Interviewer: How does an antibody grip a site where greasy leucine and valine side chains sit among polar groups and exposed backbone? The target is a DUF5675 family protein from Prevotella, possibly one domain of it.

Target sequence: MKTINITIRRVQSANESADSKMYISGRFVCDCSENVATALPVGSYHVVVDRCKQYGRKMLLVLADEDRKPCCASCKRVGEPSVNSRMPCVCPMIKPGNGVHLRSDGSIIVGERLVPGVLKQPVTTFNRLFARLKTAVERGARIVLNVEC

Starting antibody Fv: VH: DVQLQESGPSLVKPSQTLSLTCSVTGDSIGDNFFSWIRKFPGNRLEYMGYVGYNGEALYNPSLKSRISITRDTSKNQYYLDLNSVTTEDTATYYCANNGGAYWGQGTLVTVSA VL: DIVLTQSPATLSVTPGNSVSLSCRASQSVSQYLHWYQQKSHESPRLLIKFATTLMSGIPSRFSGSGSGTDFTLSINSVETEDFGMYFCQQLITLPTTFGGGTKLEIK

Modelled complex:
């Protein structure tokens, strides 16, 4: 079984944004931003390609552990996961975003860096990344997201 | 290759809504963010806000609930509505992309009775 | 909001001389500062992005320096087409803000 390792390396924090660069196999792929208040802790996470009701399509969903199912069409707020681990509803994603999108969930937005917390060409960037990762998953790959400081 | 052009009325009466259009060529408004910026008499520039790729917008708090920035991806246009204008809203209005990499030519809007 | 203070407000210069325009931020903006030129009846023209990076097509007599709170736009050997308004803009915090401008005029 092949594992695709995505690494994000934090490069700066502004008042609202934790900014990073994304690498796959040591090669730069795109810029990323997260809301600093809900940014993922340093560590490793699983990424799955699965349907997101909010987007009406398959998306890149980030899971804290491998057995946890992507939680829901109605995840509206990230950073307040259930304190009860039995049924936490946390749906961080790797998704397109300019900057305003940092406020709605604990997702990682992708694009080309303009300024802290703001990205351009988010849809083009995301679709390129998604196509690559979806193809790898269809060939039996597992995706791991490594968050580094 | 990105071009932006403002259009709309040059004269608006106090208490009315100022409505402007920005037409964009050479870039997709569905993939980037686009801004409105105005220049007052006396050369003061004010960033008004932007609309993101999916239609969500962020506004300068100084404009509070008076401002709306919207878009129509089928026309590759985005719009400014500024409600309840006063003579202090007299300015040259610019549309811009990418935080100011490309600017439209600007349109002067005078608010006068 | 981050206040940008530009000085001087007006700068009179004889063509051929060199000038420096100052932009001071009320708090650190790191390197996220742009410089614009605006001539009469024209839209702003981005000269320098991120404090020091000269935009394509801008003459090399323009340069930018600084980081944090103190920034300088330098024009070596001012030419007659350089007269006009110059603005700085911080982009570290949205909404972005602009300085009050420096008018560069012929002596």
């Amino acid at each position: 079984m092949k594992t695709i390792n995505i690494t994000i390396r934090r490069v700066q924090s502004a008042n609202e944004s934790a900014d990073s660069k994304m690498y796959i196999s040591g090669r730069f792929v795109c810029d990323c931003s997260e809301n600093v208040a809900t940014a993922l802790p340093v560590g490793s996470y699983h990424v799955v390609v699965d349907r997101c009701k909010q987007y009406g399509r398959k998306m890149l969903l980030v899971l804290a552990d491998e057995d946890r199912k992507p939680c829901c069409a109605s995840c509206k707020r990230v950073g307040e996961p259930s304190v009860n681990s039995r049924m936490p509803c946390v749906c961080p994603m790797i998704k397109p975003g300019n900057g305003v999108h940092l406020r709605s969930d604990g997702s990682i937005i992708v694009g080309e860096r303009l300024v802290p917390g703001v990205l351009k060409q988010p849809v083009t960037t995301f679709n390129r990344l998604f196509a690559r990762l979806k193809t790898a998953v269809e060939r039996g790959a597992r995706i791991v997201l490594n968050v580094e400081c | 290759d990105v071009q932006l052009q403002e259009s709309g009325p040059s004269l608006v009466k106090p208490s009315q809504t100022l409505s402007l259009t920005c037409s964009v060529t050479g870039d997709s408004i569905g993939d980037n963010f686009f801004s409105w910026i105005r220049k007052f008499p006396g050369n003061r520039l004010e960033y008004m806000g932007y609309v993101g790729y999916n239609g969500e917008a962020l506004y300068n708090p100084s404009l509070k609930s008076r401002i709306s920035i919207t878009r129509d991806t089928s026309k590759n246009q985005y719009y400014l509505d500024l409600n309840s204008v006063t003579t202090e809203d007299t300015a040259t209005y610019y549309c811009a992309n990418n935080g100011g990499a490309y600017w439209g030519q600007g349109t002067l809007v005078t608010v006068s009775a | 909001d981050i206040v940008l203070t530009q000085s001087p407000a007006t700068l009179s210069v004889t063509p051929g001389n060199s000038v420096s325009l100052s932009c001071r931020a009320s708090q650190s903006v790191s390197q996220y500062l742009h410089w614009y030129q605006q001539k009469s009846h024209e839209s702003p023209r981005l000269l320098i992005k991120f404090a020091t990076t000269l935009m394509s097509g801008i003459p090399s007599r323009f340069s930018g320096s600084g980081s944090g709170t103190d920034f300088t736009l330098s024009i070596n050997s001012v030419e007659t087409e350089d007269f006009g308004m110059y603005f700085c803009q911080q982009l570290i915090t949205l909404p972005t803000t602009f300085g009050g401008g420096t008018k560069l005029e012929i002596k």

Designer: It has to cover the greasy parts while giving buried polar groups hydrogen-bond partners. All structures and binding changes here are predicted, not measured. Numbering runs sequentially along each chain; H: and L: mark the antibody's heavy and light chains, and unprefixed residues are the target's.

Interviewer: Would ordering H:G30→S + H:Y50→F + L:Y32→H give me a better binder?

Designer: No, a far worse one, by prediction. H:G30 has no steady contact, but H:Y50 hydrogen-bonds to the V100 backbone, which phenylalanine cannot do. L:Y32 bonds to Q12 and lies against V115 and P116. The variant cannot be placed reliably, so the cause stays uncertain.

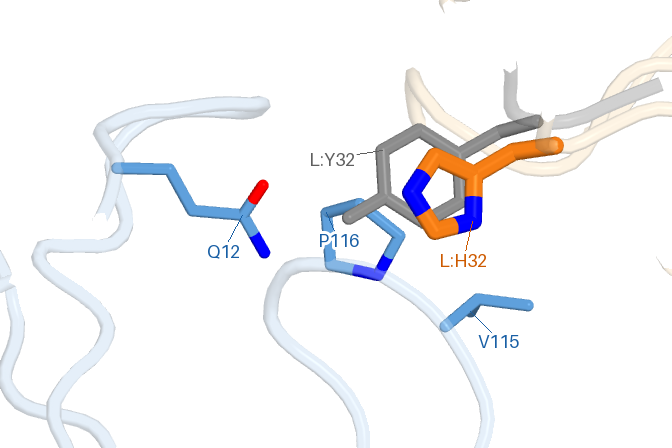
L:Y32→H beside Q12, V115 and P116, with the old side chain gray, the new one orange and target residues blue. These views use one predicted model apiece and draw its polar contacts as dashes; the text follows the consensus of the predictions, so the two can differ.

Interviewer: Is binding better after H:F33→W + L:L91→A, or not?

Designer: Not. It's predicted to be far worse. H:F33 rests against N98, L114 and V118, and L:L91 against V115. Tryptophan might crowd that patch while alanine uncovers it, but no trustworthy pose shows either.

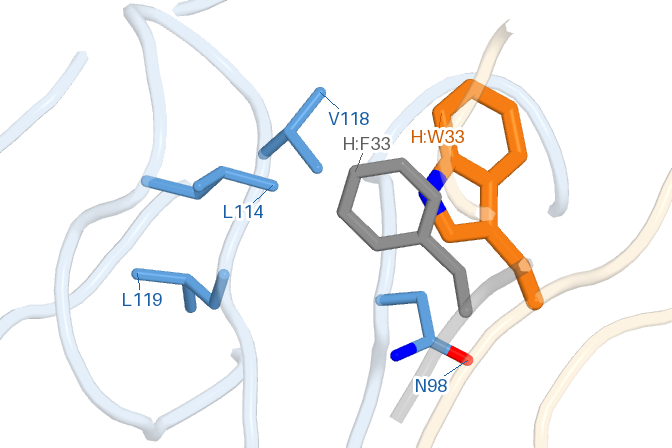
H:F33→W with N98, L114, V118 and L119.

Interviewer: Good or bad for binding: H:G30→R + H:Y50→M?

Designer: Bad, in the prediction. The arginine only grazes V123. Methionine gives up the V100 backbone bond and just brushes L102. H:Y53 and H:N54 also lose H101, and new contacts around H101 and L102 apparently don't compensate.

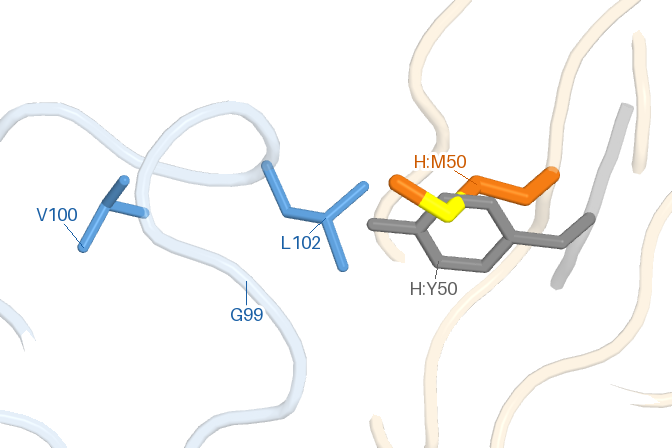
H:Y50→M with G99, V100 and L102.

Interviewer: Is the H:G52→Y + H:N98→S + L:L91→S variant a stronger binder than the running best?

Designer: No, it's modelled as far weaker. Where glycine hardly meets N98, tyrosine leans on it and bonds to the G97 and L119 backbones. But neighbouring H:Y53 loses P96, H101 and its backbone bond to N98, perhaps displaced by the added bulk. H:S98 gives up K120, while L:S91 still reaches V115.

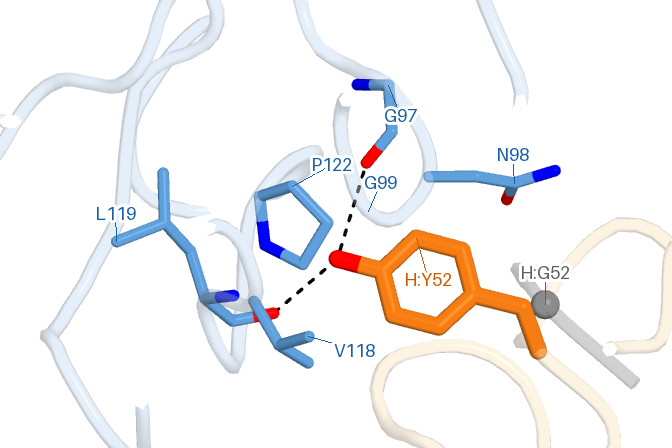
H:G52→Y with G97, N98, G99, V118, L119 and P122.

Interviewer: Does H:Y53→D + L:F50→W make the association less stable?

Designer: Yes, far less stable, as computed. H:Y53, in CDR-H2, spreads over P96, G97, N98, H101, P122 and V123, a surface a small charged aspartate probably cannot cover. L:F50 touches L114 and V115. With no dependable pose, I can't separate the changes.

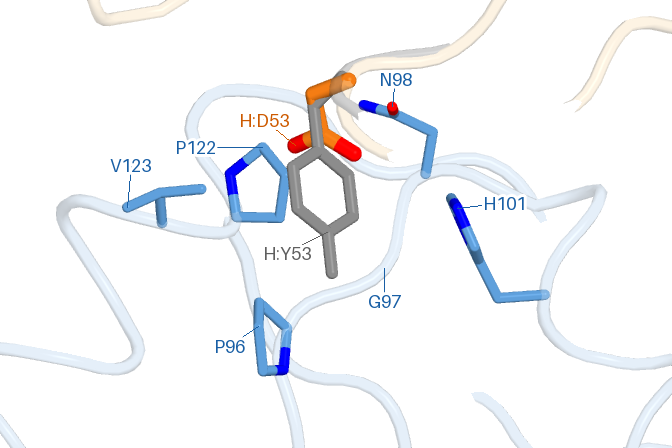
H:Y53→D, laid onto the earlier design's pose, with P96, G97, N98, H101, P122 and V123.

Interviewer: Would ordering H:N98→F + H:A101→E + L:Q31→K give me a better binder than I have now?

Designer: Yes, a better predicted binder, and all three changes carry forward. In CDR-H3, H:N98 lies against K120; phenylalanine instead meets V115 and V118. Burying those valines plausibly helps, though the change isn't tested alone. The other two positions make no steady contact before or after. The gain comes despite H:Y53 and H:N54 leaving H101 and L:Y32 losing its Q12 bond.

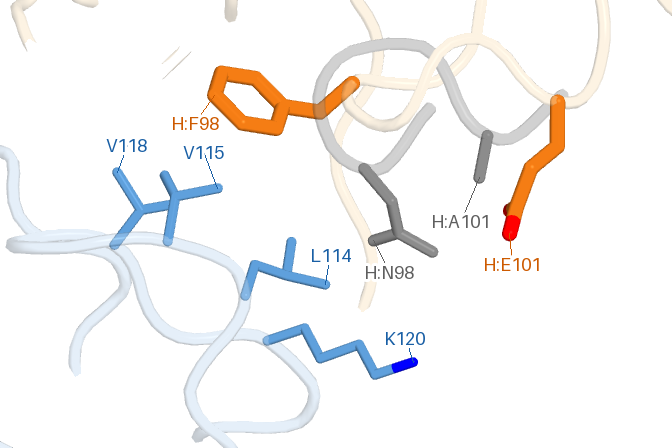
H:N98→F + H:A101→E with L114, V115, V118 and K120.

Interviewer: Is binding better after H:F33→H + H:E56→Y + L:L91→W?

Designer: No, the prediction is far worse. Histidine keeps N98 and bonds to the L119 backbone, but drops phenylalanine's contacts with L114, V118 and K120. H:Y56 newly reaches H101, L:W91 stays on V115, and H:E101 gains a salt bridge to K120. Those gains may not repay the uncovered greasy surface, or H:Y53 losing P96 and its N98 bond.

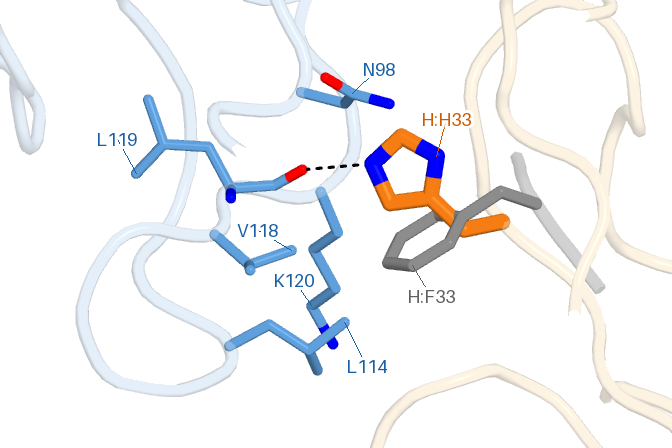
H:F33→H with N98, L114, V118, L119 and K120.

Interviewer: Good or bad: H:N54→Y + L:Y32→R?

Designer: Very bad for predicted binding. H:N54 has no steady contact by now; tyrosine there reaches Y55, P96 and R103. However, it bonds to the P96 backbone while H:Y53 loses that same bond, along with G97 and P122, which suggests competition. The arginine keeps P116 and bonds to the L114 backbone but leaves V115. L:K49 also ends up near K120, pairing like charges.

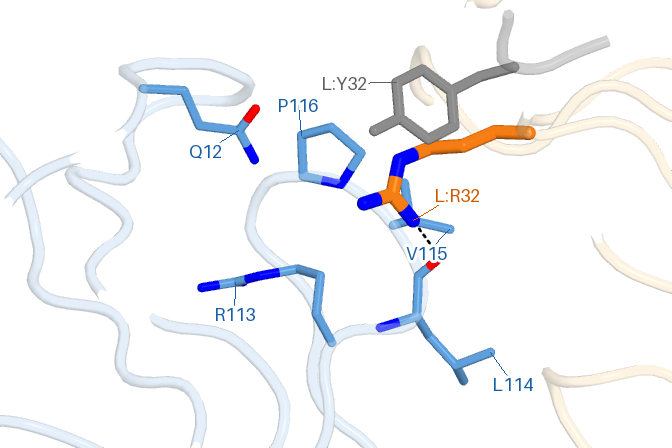
L:Y32→R with Q12, R113, L114, V115 and P116.

Interviewer: Is the H:Y53→R + H:N54→T variant stronger than the running best?

Designer: No, it's expected to be far weaker, and its placement is unresolved. H:N54 has no steady contact to lose, so I suspect the arginine, a flexible, charged substitute for a ring lying against P96 and P122.

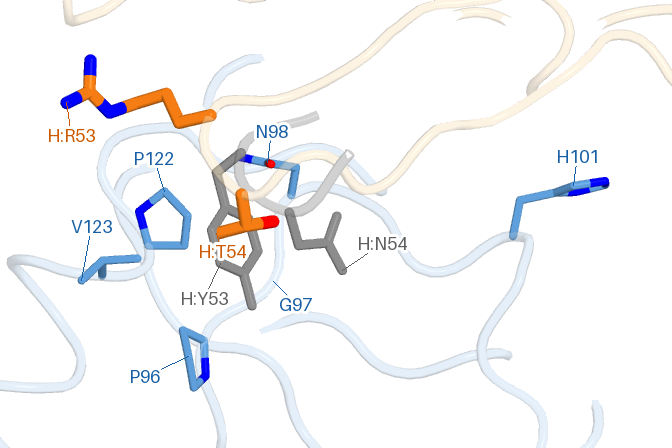
H:Y53→R + H:N54→T with P96, G97, N98, H101, P122 and V123.

Interviewer: Does H:D31→F + H:Y50→T + H:Y53→F destabilize the association?

Designer: Yes, greatly, in the model, and no convincing pose emerges. H:D31, in CDR-H1, bonds to T124 and to the backbone of V123 and T124, in a short helical stretch. Phenylalanine's side chain can't make such bonds, nor replace H:Y53's bond to the P96 backbone. H:Y50 no longer has a steady contact.

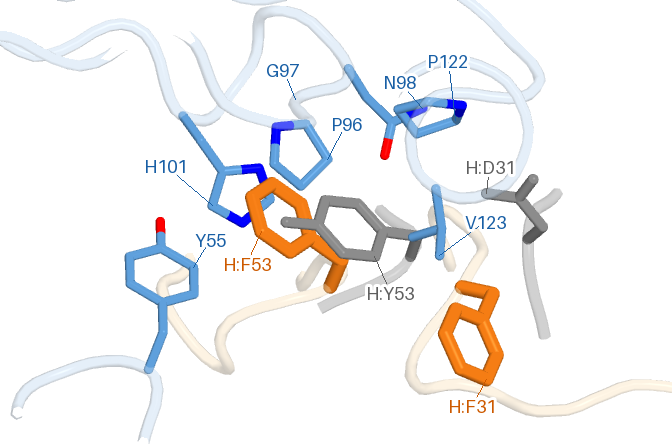
H:Y53→F + H:D31→F with Y55, P96, G97, N98, H101, P122 and V123.

Interviewer: Would ordering H:D31→S + H:Y50→V + H:Y53→M get me a better binder?

Designer: No, a far worse one is predicted. Serine, though polar, holds none of aspartate's contacts, and H:V50 has no steady partner. Methionine touches N98 and P122 but abandons P96, G97 and V123, while H:F33 slips off L114. Being merely polar at H:31 and greasy at H:53 seems insufficient.

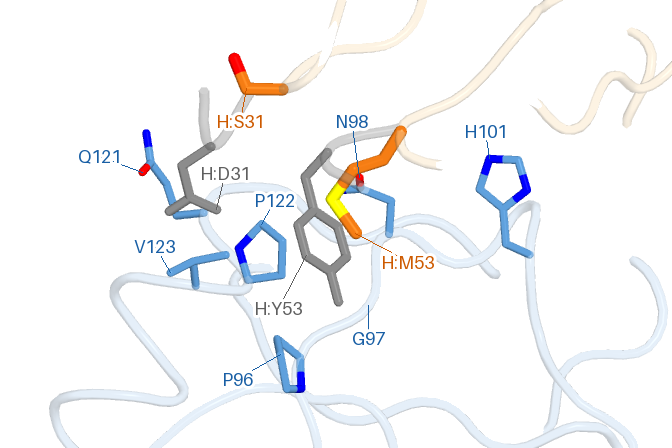
H:Y53→M + H:D31→S with P96, G97, N98, H101, Q121, P122 and V123.

Interviewer: Is binding better after H:D31→Y + H:E56→Q, or not?

Designer: Not. It's computed to be far worse, with no reliable pose. H:E56 has no steady contact, so suspicion falls on H:D31. A compact carboxylate suits the backbone NH groups exposed where a helix begins, and a bulky tyrosine probably doesn't.

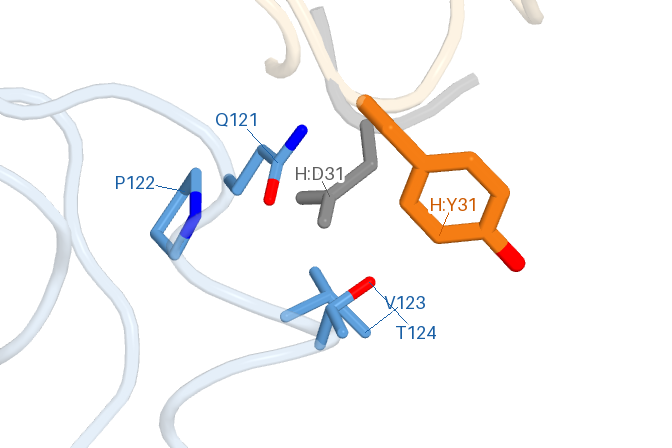
H:D31→Y with Q121, P122, V123 and T124.

Interviewer: Good or bad for binding: H:E56→P + H:L58→A + L:I92→Q?

Designer: Neither; predicted binding is about the same, so the running best stays. Both heavy-chain positions start without steady contacts. Proline picks up L102, and alanine skims H101 and L102. L:92 bonds to N15 through its own backbone, which glutamine does as well as isoleucine.

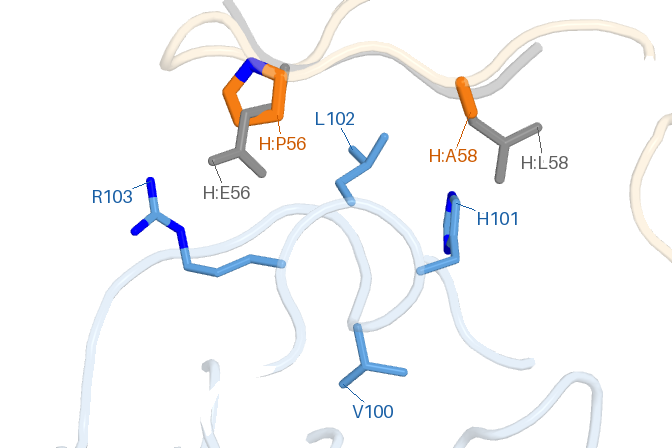
H:E56→P + H:L58→A with V100, H101, L102 and R103.

Interviewer: Is the H:F33→V + H:G99→L variant stronger than the running best?

Designer: Yes, it's predicted to be stronger, and both changes are kept. Valine gives up V118 but retains N98, L114 and K120. Leucine reaches L114, where glycine offers no steady contact. Shrinking one nonpolar residue while enlarging another may fit this patch better, though neither is tested alone. H:Y53 loses its P96 backbone bond, so that bond looks dispensable.

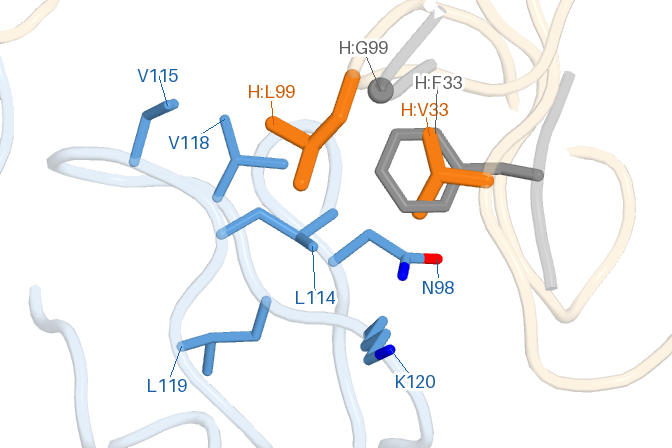
H:F33→V + H:G99→L with N98, L114, V115, V118, L119 and K120.

Interviewer: Does H:D31→I + H:Y53→I + L:L91→M make the association less stable?

Designer: Yes, far less stable, by prediction. H:I31 loses aspartate's hydrogen bonds and only grazes Q121 and P122. H:I53 keeps P122 and the backbone bond to N98 but loses P96 and V123. L:M91 still meets V115, while H:V33 leaves K120. The heavy-chain losses are the likelier cause.

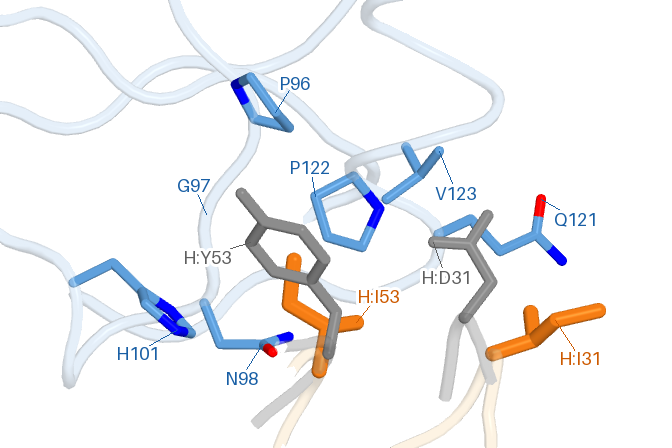
H:Y53→I + H:D31→I with P96, G97, N98, H101, Q121, P122 and V123.

Interviewer: Which design is best overall?

Designer: The one carrying H:F33→V + H:N98→F + H:G99→L + H:A101→E + L:Q31→K. Its predicted binding is far better than the start's, and its interface is modelled with confidence.

Final design: VH: DVQLQESGPSLVKPSQTLSLTCSVTGDSIGDNVFSWIRKFPGNRLEYMGYVGYNGEALYNPSLKSRISITRDTSKNQYYLDLNSVTTEDTATYYCANFLGEYWGQGTLVTVSA VL: DIVLTQSPATLSVTPGNSVSLSCRASQSVSKYLHWYQQKSHESPRLLIKFATTLMSGIPSRFSGSGSGTDFTLSINSVETEDFGMYFCQQLITLPTTFGGGTKLEIK

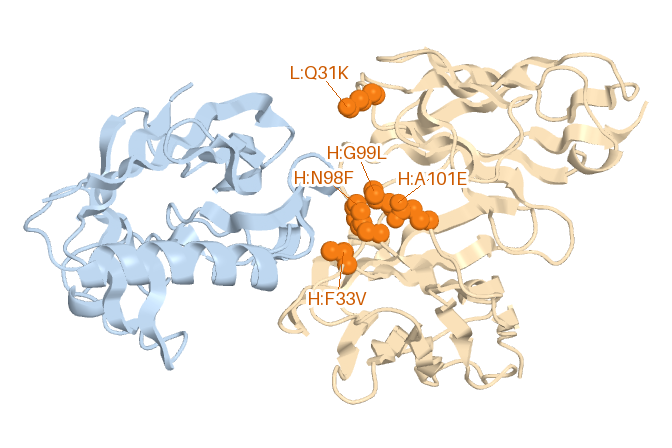
The whole final complex, with the target pale blue, the binder pale orange and side chains that differ from the start as orange spheres.

Interviewer: So what does this target want from a binder?

Designer: The predictions favor aspartate at H:31, hydrogen-bonding along Q121 to T124, and tyrosine at H:53, spanning P96, P122 and V123. Every variant replacing either fares far worse, though always with other changes alongside.

They also favor nonpolar cover for the strand residues L114, V115 and V118: valine at H:33, phenylalanine at H:98 and leucine at H:99, with L:Y32, L:F50 and L:L91 gathered around V115. H:56, H:58 and L:92 appear tolerant.

They argue against bulk at H:52 or H:54 that may displace H:Y53, and against trading nonpolar cover for extra hydrogen bonds.